Designing a minibinder against ribosomal protein uL22

The surface this binder covers is largely helical, with a hydrophobic patch bordered by lysines and arginines, many on neighboring loops. It belongs to large ribosomal subunit protein uL22 from Alphaproteobacteria. Every structure and binding outcome here comes from computational prediction rather than measurement.

Target sequence: MSKDKNPRRVADNEAMAKTRMLRTSPQKLNLVAAMIRGKKVEKALTDLTFSKKRIAGDVKKCLQSAIANAENNHNLDVDELVVAEAWVGKNLVMKRGRPRARGRFGKIVKPFSELTITVRQVEEQA

Starting binder, 83 residues: SYMAELMLQIARQMAAYAKQQGNHEFAQLVEEFIQMLERSLAEAEEGGGEDEEDDEDEEEDMEDWMDILYLLVQQFLDWLAQQ

Computed backbone of the complex, before any changes:
């Protein structure tokens, strides 16, 4: 049914998912987002699944959510979906207080990121 | 910093080969990775000379960079297989 009525308008052949509070920095996450932008979702999933690493897993989960939205909410054909947008923004910067046994700030500034993936059905025939 | 130098060497070779073969889009993506990693390393070295905290943070940060490099290598190999 309807889920999020106020955000950006999404065309009927598109579906979106957003994941907030990702621990990967926006700069690093944007590199991965750039790698999948424009690809068929099957290829993007394969690339991300083949990697057993955390960053790929975060991106994969967001992509899977966008695909599920496309199937469930827009009845789109997964085999025809491409990654139309992969957008990275900043969320909250997490400020961690670590015990300072060494007399300095044990601070580590770990920026949190927001990933938005939009998939679009593209009916391309050979 | 031995691992970081190895990663940069691998990335530079990928970028150079991609340029030579005309895949400038992929080469540019790899060059962005190189610049970001070099910048991250330079910032860590300017941190004031205290090393004890850096060991723990360096491992986590290095794991992230290794993740990204792995994805770049995967994409590079996929491209090679399609030539």
């Amino acid at each position: 049914m309807s889920k999020d009525k106020n955000p950006r308008r999404v065309a009927d052949n598109e579906a979106m998912a957003k994941t907030r509070m990702l621990r990967t920095s926006p700069q690093k996450l944007n590199l991965v987002a750039a790698m999948i932008r424009g690809k068929k979702v099957e290829k993007a999933l394969t690339d991300l699944t083949f990697s057993k690493k955390r960053i790929a897993g975060d991106v994969k989960k967001c992509l899977q959510s966008a695909i599920a939205n496309a199937e469930n909410n827009h009845n789109l054909d997964v085999d025809e979906l491409v990654v139309a947008e992969a957008w990275v923004g900043k969320n909250l910067v997490m400020k961690r207080g670590r015990p300072r046994a060494r007399g300095r700030f044990g601070k580590i500034v770990k920026p949190f990121s927001e990933l938005t993936i939009t998939v679009r059905q593209v009916e391309e025939q050979a | 910093s031995y691992m970081a130098e190895l990663m940069l060497q691998i990335a530079r070779q990928m970028a150079a080969y991609a340029k030579q073969q005309g895949n400038h889009e992929f080469a540019q993506l790899v060059e962005e990775f190189i610049q970001m990693l070099e910048r991250s390393l330079a910032e860590a070295e300017e941190g004031g000379g205290e090393d004890e905290e850096d060991d723990e943070d360096e491992e986590e940060d290095m794991e992230d960079w290794m993740d990204i490099l792995y994805l770049l290598v995967q994409q590079f190999l996929d491209w090679l297989a399609q030539q």

Initially, the binder's second helix lays Phe33 and Met36 against target Leu31. Its third helix covers target Leu31, Val32, Met35 and Ile55 with Ile68, Leu71 and Leu72, while its Asp61 and Asp64 pair with target Lys28. Each mutant is made from the current lead, the best binder so far, and mutations are always in the binder.

1. What happens with proline in place of Gln74 and leucine in place of Gln75? Result: The pair is predicted to impair binding. Leu75 rests on target Met35, but position 74 loses target Asp47 and the binder shifts. Proline, lacking a backbone amide hydrogen, may distort the third helix.

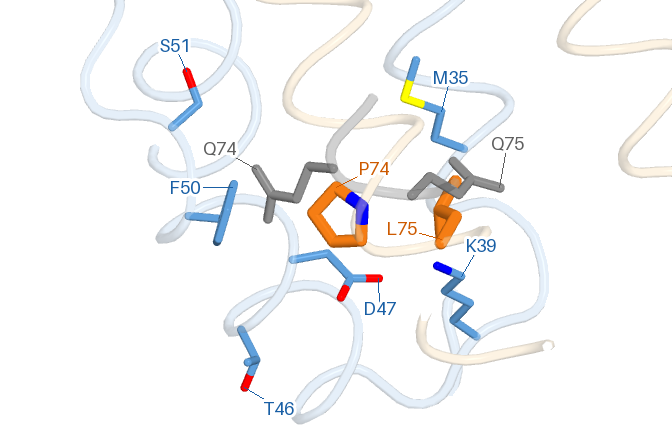
Pro74 and Leu75 near target Met35, Asp47 and Phe50, with old side chains gray, new ones orange and target residues blue. Throughout, dashed lines are the polar contacts of just the one model drawn; the text goes by what most predictions agree on, which may be fewer bonds.

2. How does the binder fare with arginine in place of Glu52 and leucine in place of Glu60? Result: This is predicted to impair binding severely. Neither third-helix glutamate holds a steady target contact, yet the mutant cannot be placed reliably. Losing negative charge may weaken attraction to this basic target.

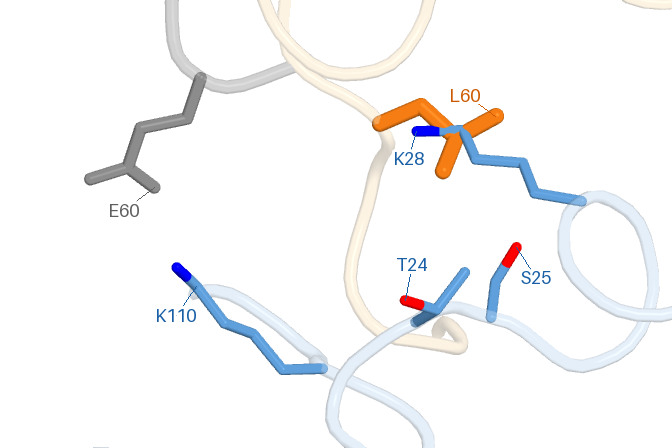
Leu60, overlaid on the earlier pose, near target Thr24, Lys28 and Lys110.

3. What about phenylalanine in place of Asp64 and glycine in place of Leu72? Result: Binding is predicted to be greatly impaired. No dependable pose emerges once Asp64's salt bridges to target Lys28 and Arg54 and Leu72's contact with target Met35 are removed. Either loss could be responsible, and glycine may also loosen the helix.

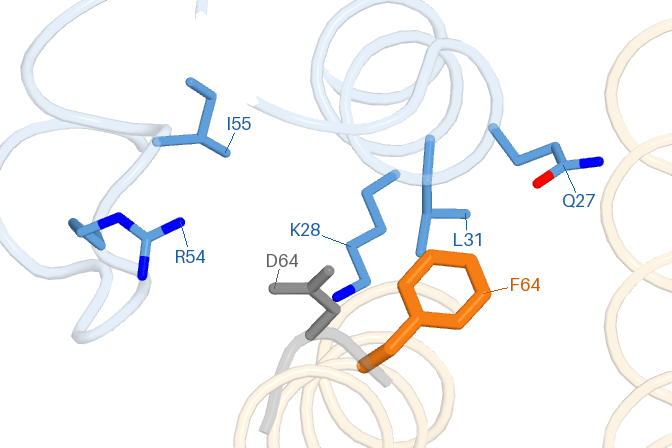
Phe64 with target Lys28, Arg54 and Ile55.

4. Does glutamate in place of Trp65 matter? Result: Predicted binding is essentially unchanged. The third-helix tryptophan lies against target Lys28, which glutamate only grazes. Binder Met36 now meets that lysine, perhaps compensating.

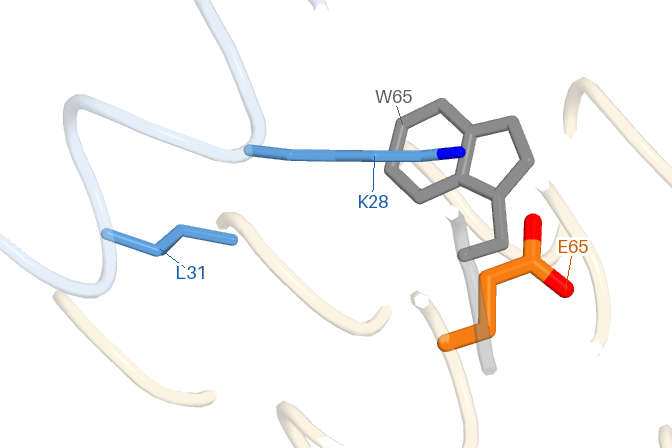
Glu65 beside target Lys28 and Leu31.

5. What does aspartate in place of Gly49 do? Result: It is predicted to leave binding about the same. This loop position makes no lasting target contact with either residue.

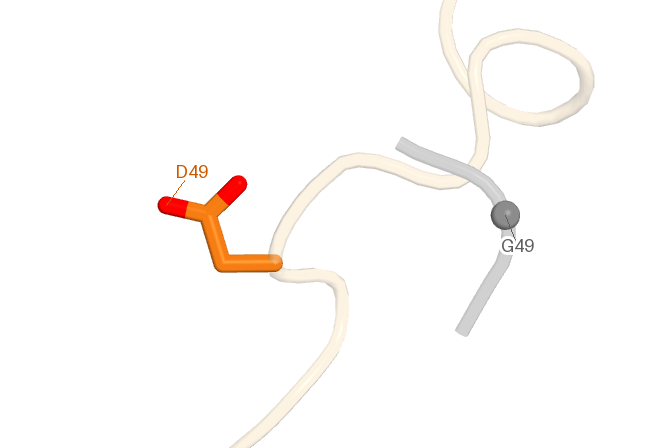
Asp49, with the old binder overlaid on the new pose and no target residue close enough to draw.

6. What follows from phenylalanine in place of Glu32 and glutamate in place of Leu72? Result: Together they are predicted to impair binding sharply. Beforehand, Glu32 on the second helix only brushes target Leu31, while Leu72 covers target Met35; afterward, the pose is uncertain. A charge facing that hydrophobic methionine is a plausible cause, though neither mutation is tested alone.

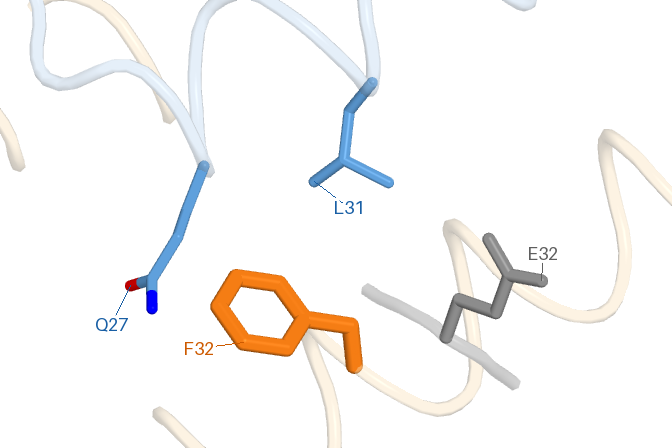
Phe32, overlaid on the earlier pose, near target Gln27 and Leu31.

7. How about threonine in place of Gln74 and isoleucine in place of Gln75? Result: Predicted binding holds level. Ile75 meets target Met35 and Asp47, where glutamine hardly reaches the surface. Thr74 keeps target Phe50 but gives up target Asp47, so gain and loss may cancel.

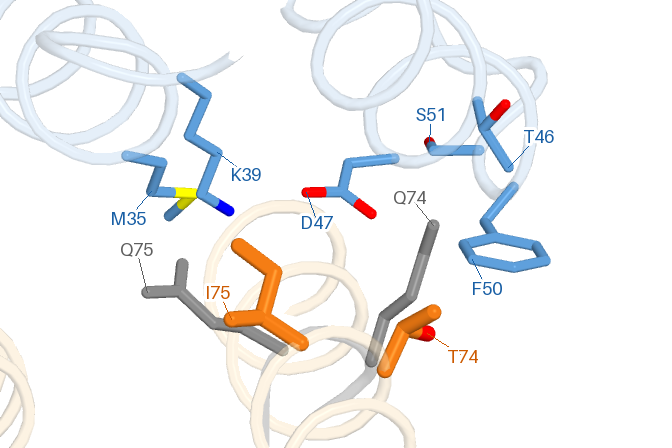
Thr74 and Ile75 near target Met35, Asp47 and Phe50.

8. What is the effect of aspartate in place of Glu53? Result: Little change in binding is predicted. This third-helix position keeps its charge and loses only a glancing contact with target Arg104.

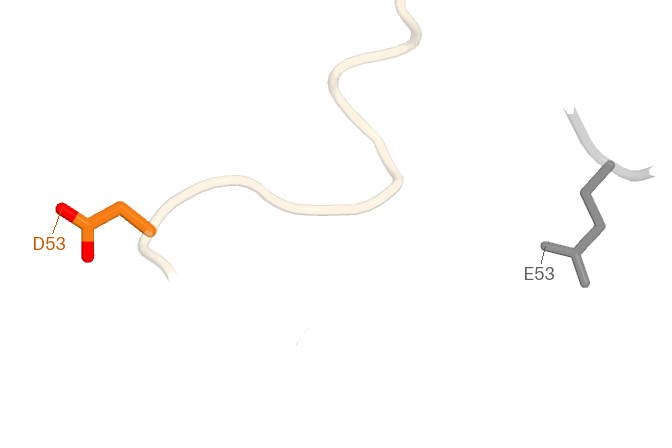
Asp53, with the old binder overlaid on the new pose and no target residue near enough to show.

9. What comes of lysine in place of Tyr70 and threonine in place of Gln74? Result: Binding is predicted to stay much the same. Position 70 leaves target Phe50 and Ser51, while Thr74 retains only the phenylalanine. A new hydrogen bond from binder Gln75 to the backbone of target Met35 may offset the losses.

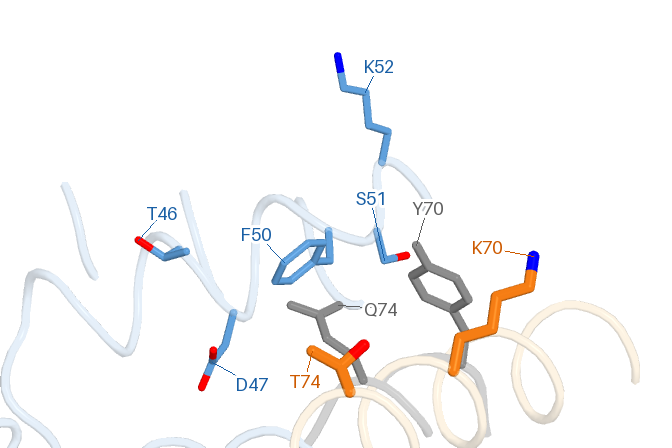
Lys70 and Thr74 near target Asp47, Phe50 and Ser51.

10. How does tryptophan in place of Asp64 fare? Result: It is predicted to impair binding. The ring touches target Lys28, Lys53 and Ile55 but cannot replace the salt bridges to target Lys28 and Arg54. The binder shifts, its Ile68 and Leu71 losing some packing, and new polar contacts elsewhere apparently fall short of compensating.

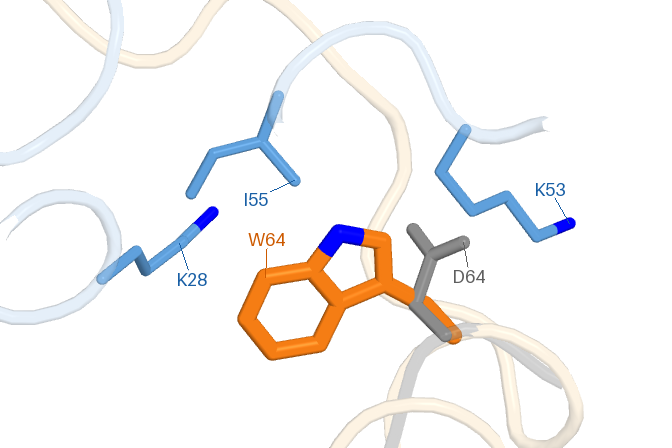
Trp64 near target Lys28, Lys53 and Ile55, with the old binder overlaid on the new pose.

11. What about isoleucine in place of Gln75 and serine in place of Asp78? Result: This mutant is predicted to improve binding and becomes the current lead. Ile75 again meets target Met35 and Asp47, and binder Trp65 gains target Leu31. Ser78 trades a salt bridge with target Lys43 for a hydrogen bond, removing a negative charge beside target Asp47. Since Ile75 brings no net gain in mutant 7, relief of repulsion may contribute, though serine is never tested alone.

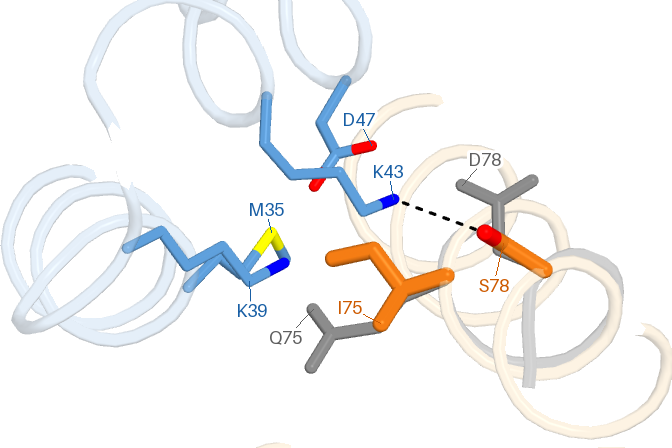
Ile75 and Ser78 with target Met35, Lys43 and Asp47.

12. What happens with glutamine in place of Trp65 and serine in place of Tyr70? Result: Binding is predicted to be impaired. Position 65 lets go of target Lys28 and Leu31, and position 70 of target Phe50. Each ring is dispensable in an earlier mutant, so the cost may reflect losing both, the particular replacements or the changed lead.

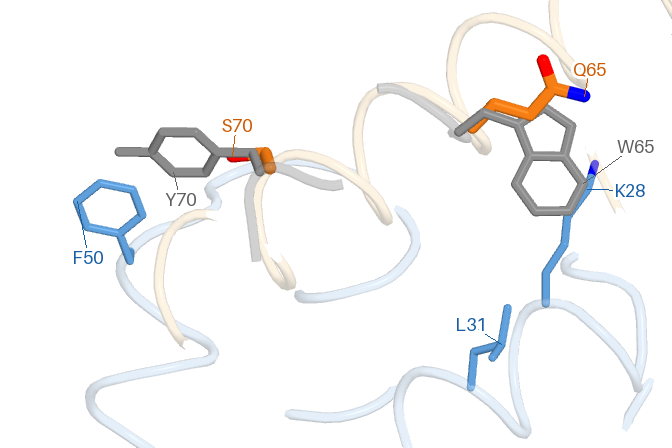
Gln65 and Ser70 with target Lys28, Leu31 and Phe50.

13. Does threonine in place of Asp61 matter? Result: The mutation is predicted to impair binding. A salt bridge to target Lys28 dwindles to a faint touch, and binder Trp65 leaves target Leu31. Binder Glu63 gains a bridge to target Lys53, which suggests that charge pairs here are not interchangeable.

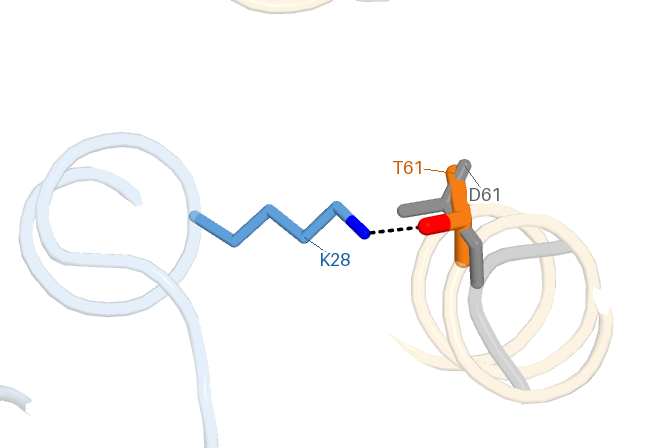
Thr61 beside target Lys28.

14. What follows from tryptophan in place of Phe33 and methionine in place of Ile75? Result: These are predicted to impair binding. Trp33 keeps the contact with target Leu31, but binder Trp65 loses its own. Met75 holds target Met35 without reaching target Asp47. Either replacement may fit less snugly.

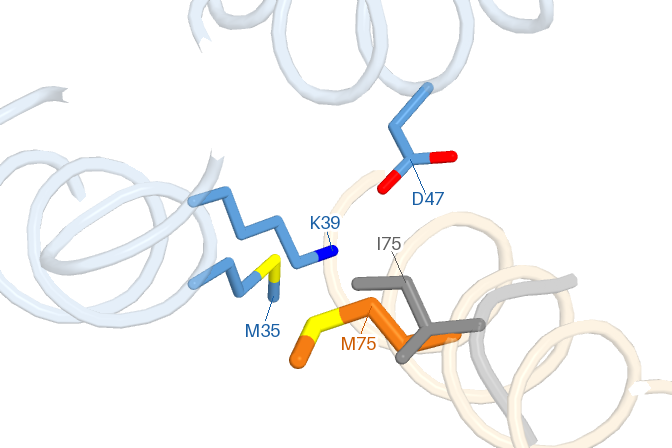
Met75 near target Met35, Lys39 and Asp47.

15. What does leucine in place of Met36 do? Result: It is predicted to improve binding, and the current lead now carries it. Both side chains lie against target Gln27 and Leu31, and that leucine gains binder Glu32 while losing binder Trp65. These contacts do not clearly explain the gain; a less flexible side chain may help.

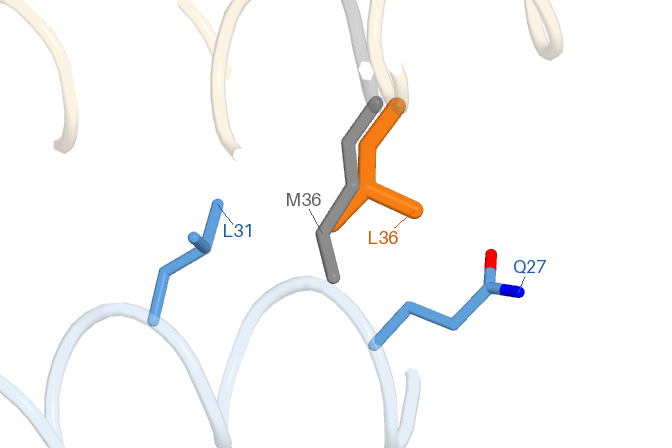
Leu36 beside target Gln27 and Leu31.

16. How about glutamine in place of Asp54, leucine in place of Asp57, tryptophan in place of Asp67 and threonine in place of Leu71? Result: This third-helix set is predicted to impair binding greatly. Position 54 stays unengaged, and Leu57 forfeits a salt bridge to target Lys110. Trp67 trades a hydrogen bond with target Ser51 for broad packing that includes target Val32, Ser51 and Ala56, all of which position 71 loses. The binder shifts, perhaps wedged aside by the ring.

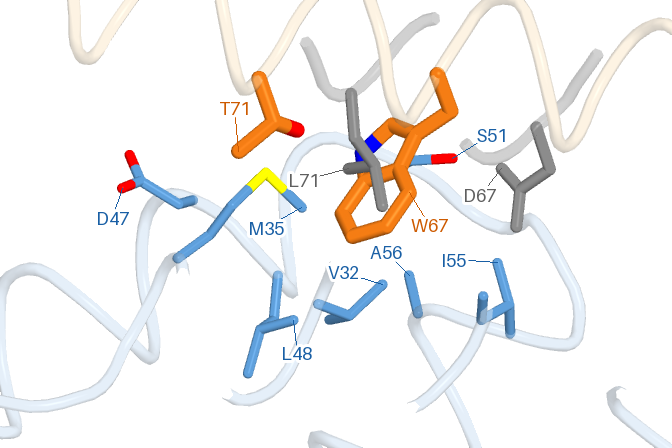
Trp67 and Thr71 among target Val32, Met35, Ser51 and Ile55.

17. What comes of tryptophan in place of Leu29, leucine in place of Gly47, glutamine in place of Glu59 and isoleucine in place of Gln74? Result: The combination is predicted to improve binding and becomes the current lead. On the second helix, Trp29 exchanges target Leu31 for Ala34 while keeping target Met35. Ile74 keeps target Phe50 and adds target Ser51, which binder Asp67 and Leu71 release. Positions 47 and 59 remain unengaged. Better hydrophobic coverage may explain the gain, but no single mutation can be credited.

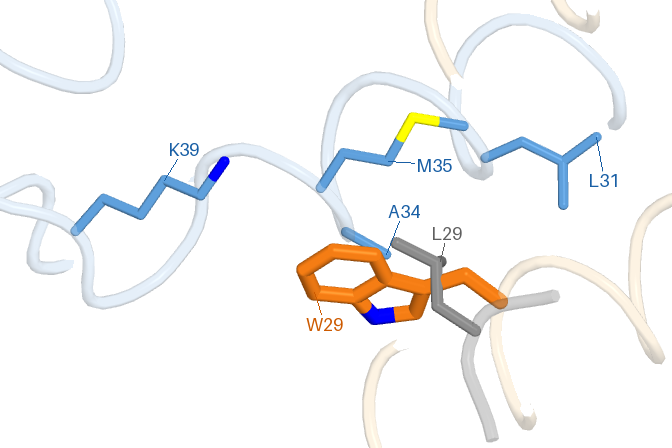
Trp29 near target Leu31, Ala34 and Met35.

18. What happens with aspartate in place of Leu47, tyrosine in place of Asp51 and glutamate in place of both Asp57 and Asp64? Result: No appreciable change in binding is predicted. Binder position 47 stays unengaged, while positions 51, 57 and 64 lose salt bridges to target Arg100, Lys95 and Arg54, respectively. Glu57 still pairs with target Lys110 and Glu64 with target Lys28, which may suffice. The current lead stands.

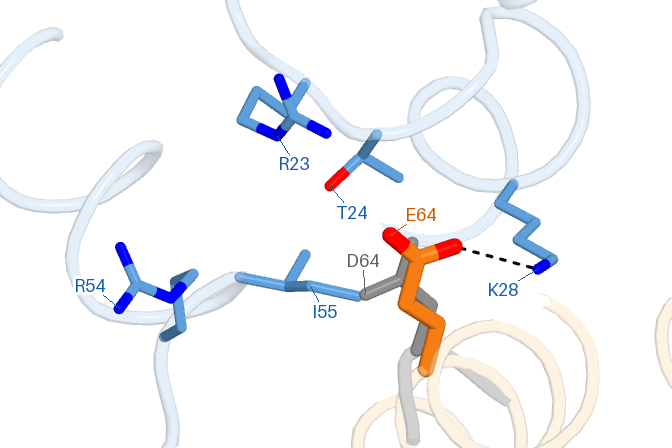
Glu64 with target Lys28, Arg54 and Ile55.

The best design overall is mutant 17, predicted to bind far better than the start. It carries forward Trp29, Leu36, Leu47, Gln59, Ile74, Ile75 and Ser78.

Final sequence: SYMAELMLQIARQMAAYAKQQGNHEFAQWVEEFIQLLERSLAEAEELGGEDEEDDEDEQEDMEDWMDILYLLVIIFLSWLAQQ

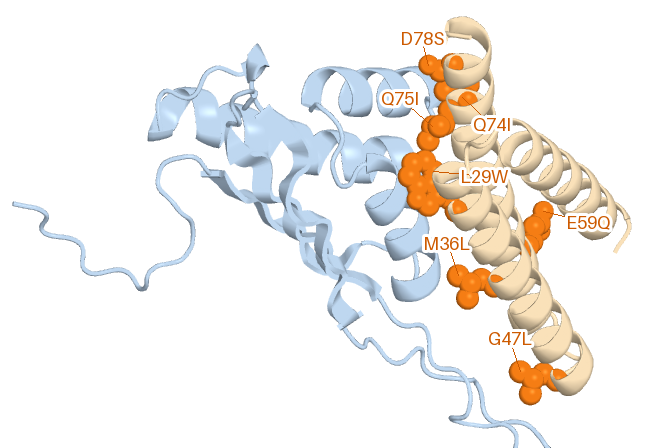
The final complex, with the target pale blue, the binder pale orange and side chains that differ from the start as orange spheres.

What does this target want from a binder? The predictions favor a hydrophobic center: binder Phe33, Leu36 and Ile68 on target Leu31; binder Trp29, Leu71, Leu72 and Ile75 around target Met35; and binder Ile74 on target Phe50. At the edges, they favor acidic binder residues at 61 and 64 facing target Lys28, an acidic stretch toward the basic loops, and, alongside Ile75, a small neutral hydrogen-bonding residue at binder position 78.

The predictions disfavor removing the charge at binder position 61 or 64. With less certainty, because these mutations come in groups, they also argue against glycine or polar residues in place of the leucines at 71 and 72, a bulky ring at 67, proline at 74, losing both aromatics at 65 and 70, and stripping several negative charges from the start of the third helix.